The target is the sigma factor-binding protein Crl from Vibrio vulnificus.

Target sequence: MSEVTNNPTHNRLLAKLRAMGPYLRDPQSKEGLYYFDCLSVCIDDRKSPELREFWGWWMELEATEGGFTANYHIGKYDVEGNWLDLAIPKNALEEVNKTQNCFHLKLVKTLEENFQLSVAYHEQSVEFV

Starting antibody Fv, numbered sequentially along each chain: VH: QVQLQESGPGLVKPSETLSLTCTVSGFSVDNFLWHWVRQAPGKGLEWLGVIDSEGDTVYNTPFTSRLTISVDTSKNQFSLKLSSVTAADTAVYYCARELVGLIGHWGQGTLVTVSS VL: EIVLTQSPDFQSVTPKEKVTITCRASQSIDTRLHWYQQKPDQSPKLLIKHASRLASGIPSRFSGSGSGTDFTLTINSLEAEDAATYYCQQINSGRATFGQGTKLEIK

Every structure and binding outcome here is a prediction from modelled complexes, not a measurement.

Problem: With the starting design as the template, what does VH E54P/L99I with VL S93E do?

Solution: The modelled interface deteriorates sharply. In the template, VH E54 rests on target C102, VH L99 on target E127, F128 and V129, and VL S93 hydrogen-bonds to the backbone of target V119. The variant cannot be placed reliably, and no single edit can be blamed.

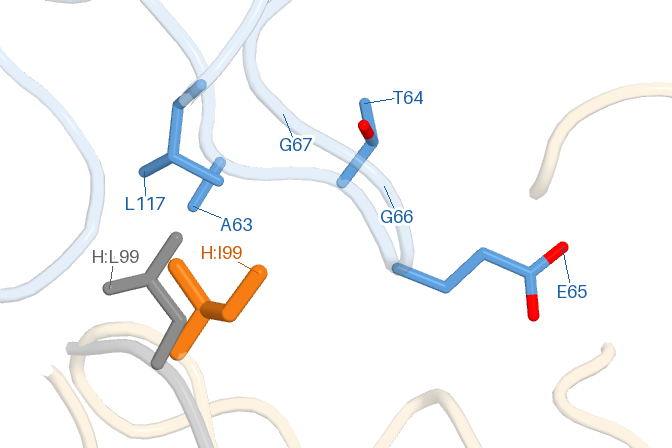
VH L99I near target E65 and L117, with the old side chain gray, the new one orange and target residues blue. Each close-up shows one of several predicted models, with close polar atoms joined by dashes; the text goes by what most predictions agree on, which may be fewer bonds.

Problem: What about VL S93W alone, in CDR-L3?

Solution: It is predicted to be strongly deleterious, leaving no dependable binding mode. Serine sits right against the target strand at V119, where an indole ring probably has no room.

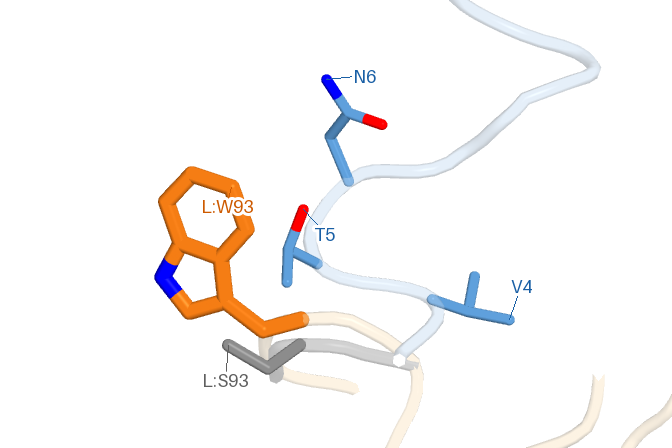
VL S93W with target V4, T5 and N6.

Problem: How does VH V100I, in CDR-H3, fare?

Solution: The prediction is neutral, so valine stays. Isoleucine keeps the packing against target Y121 and F128 and also reaches target V126. This hydrophobic patch seems content with either branched side chain.

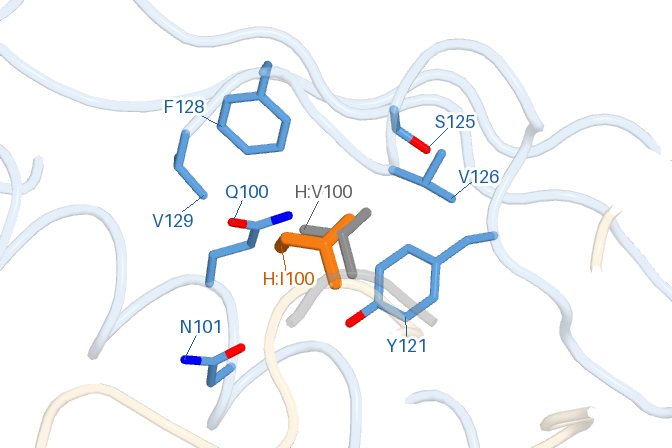
VH V100I among target Y121, V126 and F128.

Problem: What follows from VH V58I with VL R32S/N92H?

Solution: The modelled interface holds level, and the template stands. VH I58 keeps target K109 but loses target L105. VL residue 32 trades packing on target A120 for a hydrogen bond to the target Y121 backbone, while VL H92 takes over against A120. These exchanges may cancel out.

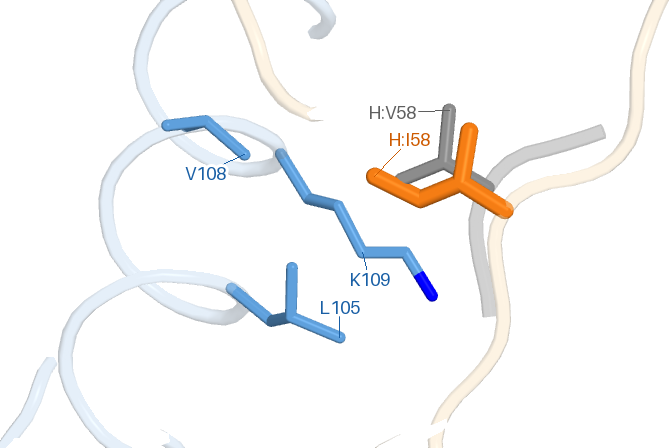
VH V58I beside target L105, V108 and K109.

Problem: What does VH T57S do in CDR-H2?

Solution: The modelled interface improves slightly, and this variant becomes the template. Both residues hydrogen-bond to target K109 through their backbone, so the contacts do not explain why losing a methyl group helps.

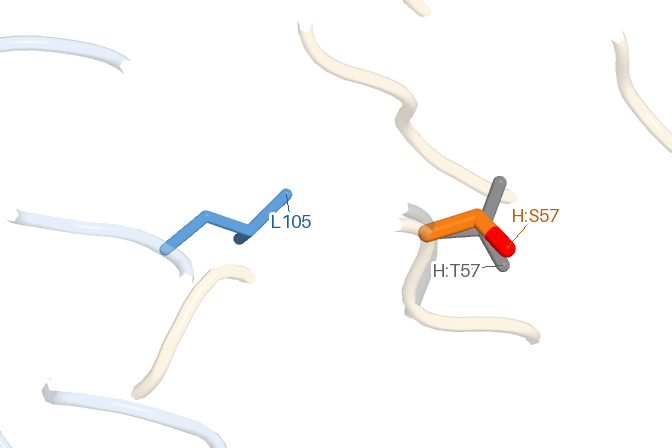
VH T57S near target L105.

Problem: How does VH F32H/D52F with VL G94S compare?

Solution: The combination is predicted to be deleterious. VH H32 gains packing on target N97, and VL S94 on target V108. VH residue 52 moves off target L105 toward K98 and N101, while VH D56 loses its salt bridge to target K109. The phenyl ring may crowd CDR-H2 against the target helix, though its effect is not isolated.

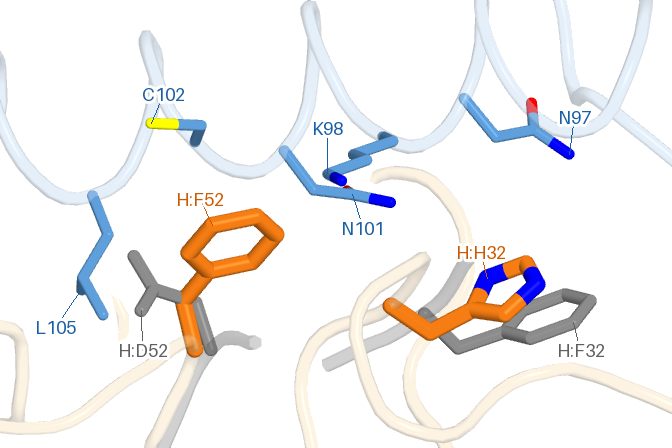
VH D52F and F32H along target N97, K98, N101 and C102.

Problem: What is the effect of VH I51A, in CDR-H2?

Solution: It is predicted to be neutral and is not kept. Either side chain only grazes target L105. Nearby, VH D56 loses its salt bridge to target K109 as VH D30 gains one to target K98, perhaps an even trade.

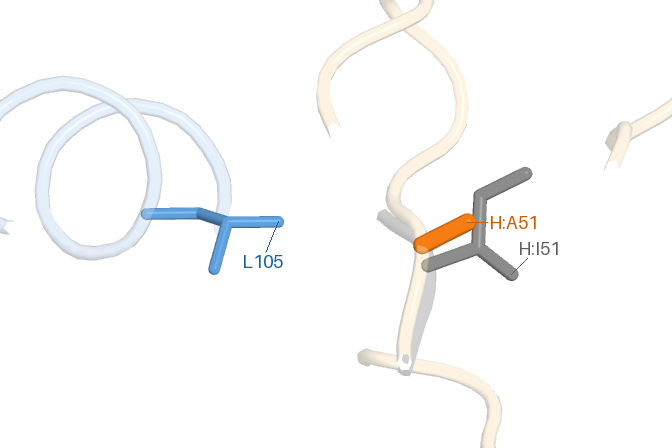
VH I51A near target L105.

Problem: What happens with VL T31Y, in CDR-L1?

Solution: The modelled interface deteriorates severely. Threonine packs against and hydrogen-bonds to target E123. With tyrosine, the antibody docks differently, putting this residue against target K30, E31 and L33. The ring is probably a poor fit at the original site.

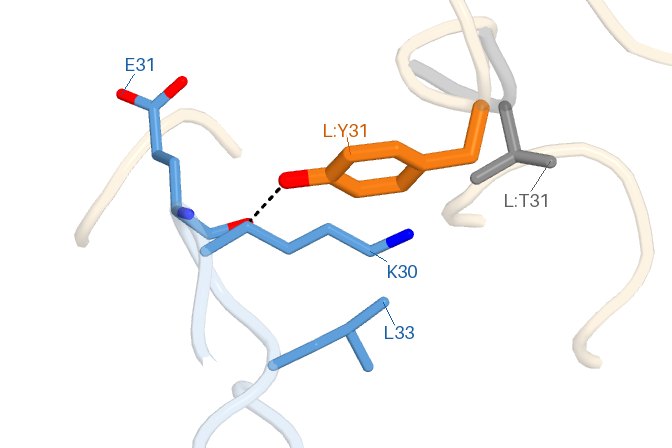
VL T31Y with target K30, E31 and L33.

Problem: And VL T31G/R32S/R53K?

Solution: Predicted binding is essentially unchanged, so the template stays. VL G31 still hydrogen-bonds to target E123, using its backbone. VL S32 loses arginine's hold on target A120 and Y121, which a salt bridge from VL K53 in CDR-L2 to target E127 may offset.

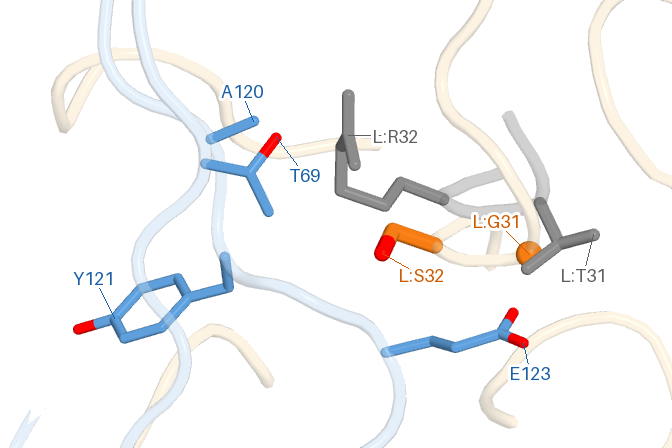
VL R32S and T31G beside target A120, Y121 and E123.

Problem: What does VH D30S with VL T31S/R32N bring?

Solution: The modelled interface improves, and all three edits enter the template. VL S31 preserves the contacts with target E123. VL N32 keeps the hydrogen bond to the target Y121 backbone but leaves A120, and VH S30 eases away from target K98. Smaller polar residues may supply the same hydrogen bonds with less crowding, but the contacts single out no edit.

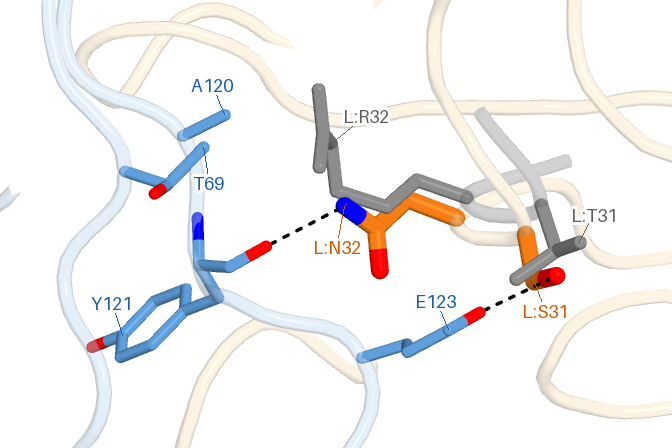
VL R32N and T31S beside target A120, Y121 and E123.

Problem: How does the template respond to VH I103V, in CDR-H3?

Solution: The edit is predicted to be neutral and is left behind. Neither residue touches the target consistently, which probably explains the indifference.

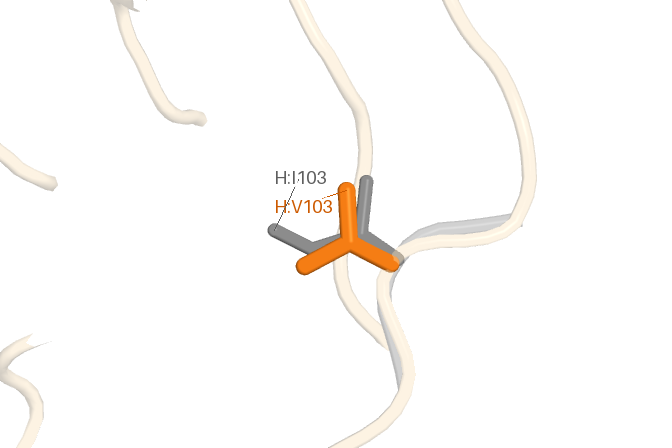
VH I103V, with no target residue near enough to draw.

Problem: What does the reversion VH S30D do in CDR-H1?

Solution: The modelled interface deteriorates slightly, so serine stays. Both residues only brush target K98, while elsewhere VL R53 loses a salt bridge to target E127. This suggests that serine contributed a little to the earlier gain, without showing how.

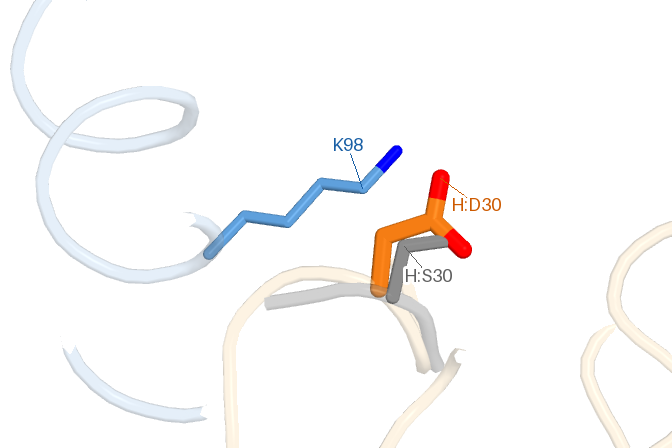
VH S30D near target K98.

Problem: What comes of VH D56W, in CDR-H2?

Solution: The prediction is strongly deleterious. The salt bridge to target K109 disappears and the antibody relocates, with tryptophan against target N6 and P8. Since the VH I51A variant loses that bridge at no net cost, the added bulk probably matters too.

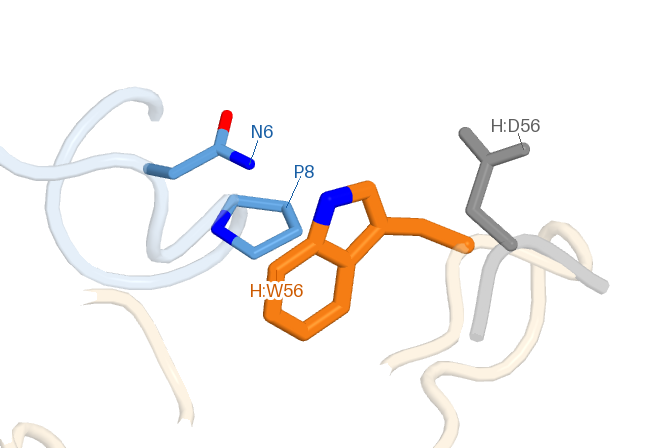
VH D56W with target N6 and P8.

Problem: How does VL S31Y behave in the edited CDR-L1?

Solution: It is predicted to be deleterious. Tyrosine still lies against target E123 but loses serine's hydrogen bond. Its hydroxyl is probably carried too far from the backbone, which fits tyrosine faring poorly here on both templates.

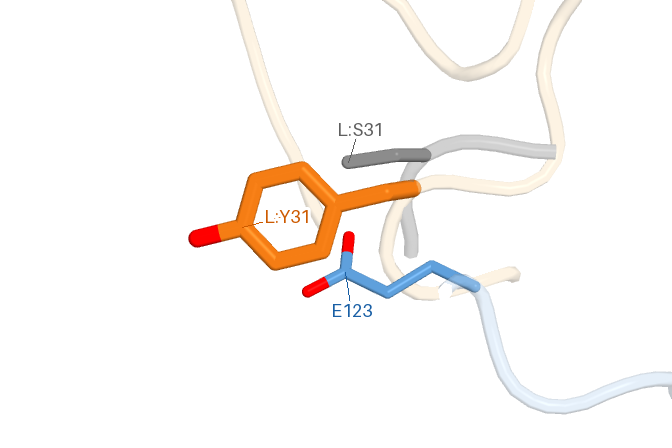
VL S31Y beside target E123.

Problem: What about VH D52S, in CDR-H2?

Solution: This edit is predicted to be beneficial and joins the template. Serine keeps the packing on target C102 and L105. Around it, VH L33 gains contact with target L105, VH E54 forms a salt bridge to target K106, and the VH S30 backbone hydrogen-bonds to target N101. A small, neutral residue plausibly suits this nonpolar spot better than a carboxylate, which is costly to bury, or the bulky phenylalanine tried earlier.

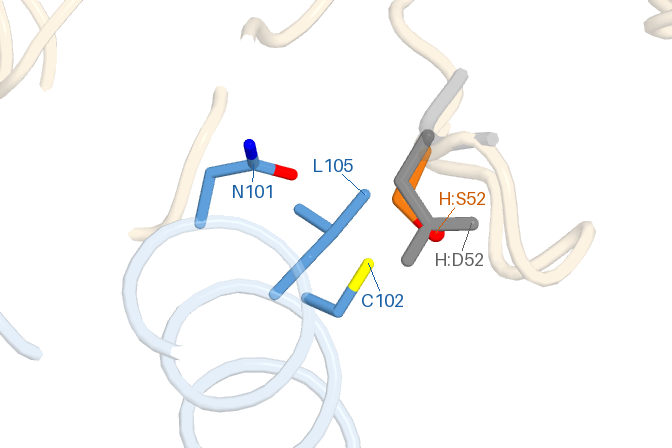
VH D52S against target N101, C102 and L105.

Problem: Where does VL N32S/S93N/R95K lead?

Solution: The modelled interface deteriorates. VL S32 retains the bond to target Y121, and VL N93 holds target V119 while adding packing and a hydrogen bond to target E112. However, VL K95 loses arginine's salt bridge to target E112, and VH S57 and V58 let go of target K109. Those losses may outweigh the gains, though the edits cannot be separated.

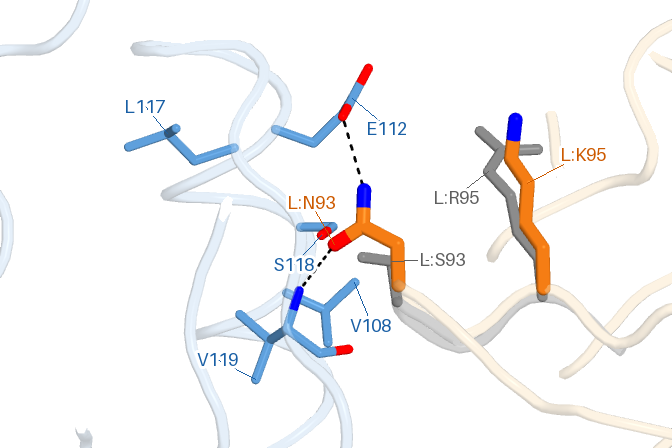
VL S93N and R95K near target V108, E112 and V119.

Problem: What results from VH N31D/F32L/S57Q?

Solution: The set is predicted to be highly deleterious. VH D31 brings a negative charge close to target E94 and swaps a backbone hydrogen bond with target N101 for one with K98. VH Q57 loses the backbone bond to target K109, and VH residue 32 remains peripheral. Charge repulsion and a displaced CDR-H2 may both contribute.

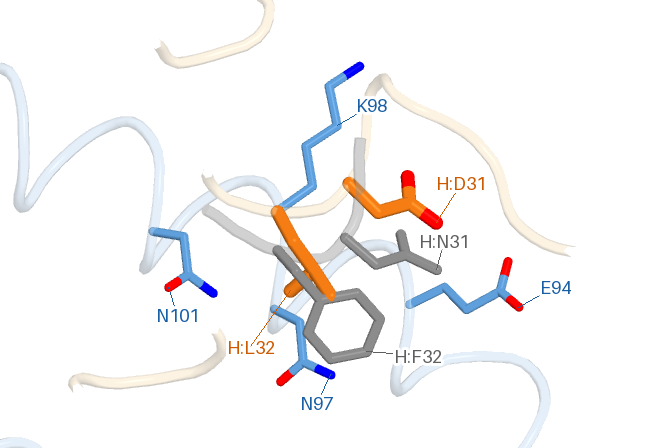
VH N31D and F32L along target E94, N97, K98 and N101.

Problem: What does VH S30D do now that VH S52 is in place?

Solution: This time it is predicted to be neutral, and serine stays. Aspartate gains a salt bridge to target K98 but gives up the backbone hydrogen bond to target N101, and VH V58 loses its packing. Any preference at this position seems weak and dependent on its surroundings.

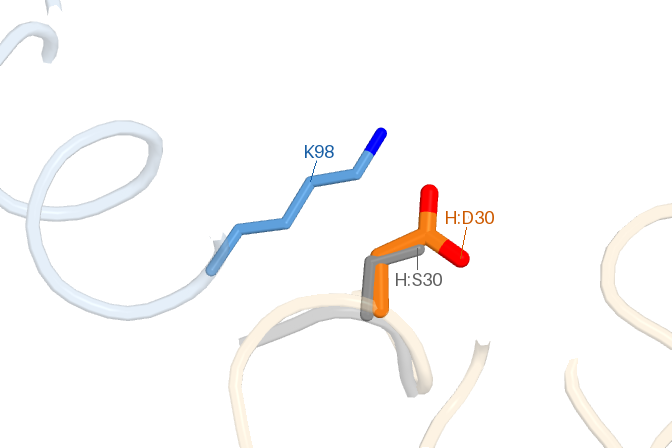
VH S30D beside target K98.

The best design overall carries VH D30S/D52S/T57S and VL T31S/R32N. Its interface is modelled with confidence and is predicted to be far better than the starting one.

Final sequence: VH: QVQLQESGPGLVKPSETLSLTCTVSGFSVSNFLWHWVRQAPGKGLEWLGVISSEGDSVYNTPFTSRLTISVDTSKNQFSLKLSSVTAADTAVYYCARELVGLIGHWGQGTLVTVSS VL: EIVLTQSPDFQSVTPKEKVTITCRASQSIDSNLHWYQQKPDQSPKLLIKHASRLASGIPSRFSGSGSGTDFTLTINSLEAEDAATYYCQQINSGRATFGQGTKLEIK

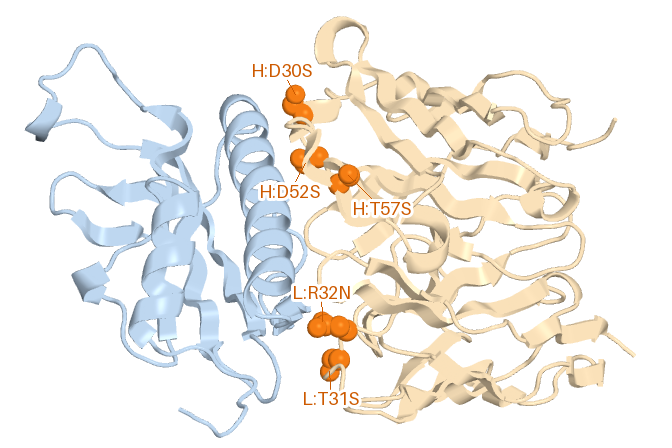
The final complex, with the target pale blue, the binder pale orange and side chains that differ from the start as orange spheres.

Along the target helix, the predictions favor compact VH residues with well-placed charges. VH S52, L33, V50 and V58 cover target L105, and a small, uncharged side chain at VH 52 gives the clearest gain from a single edit. Acidic VH E54 and D56 pair with target K106 and K109. The backbones of VH S30 and N31 hold target N101, and that of VH S57 holds target K109. In CDR-H3, aliphatic side chains suit the target's hydrophobic tail region, with VH L99 on target V129 and valine or isoleucine at VH 100 on target Y121 and F128.

Along the target strand and the loop after it, the predictions favor short hydrogen-bonding residues: VL S93 for target V119, VL N32 for target Y121 and VL S31 for target E123. Basic VL R95 and K49 complement target E112 and E127.

The models argue against large aromatics at VL 31, VL 93 and VH 56. Less certainly, because they come in combinations, they also disfavor phenylalanine at VH 52, an acid at VH 31 beside target E94, and lysine in place of VL R95.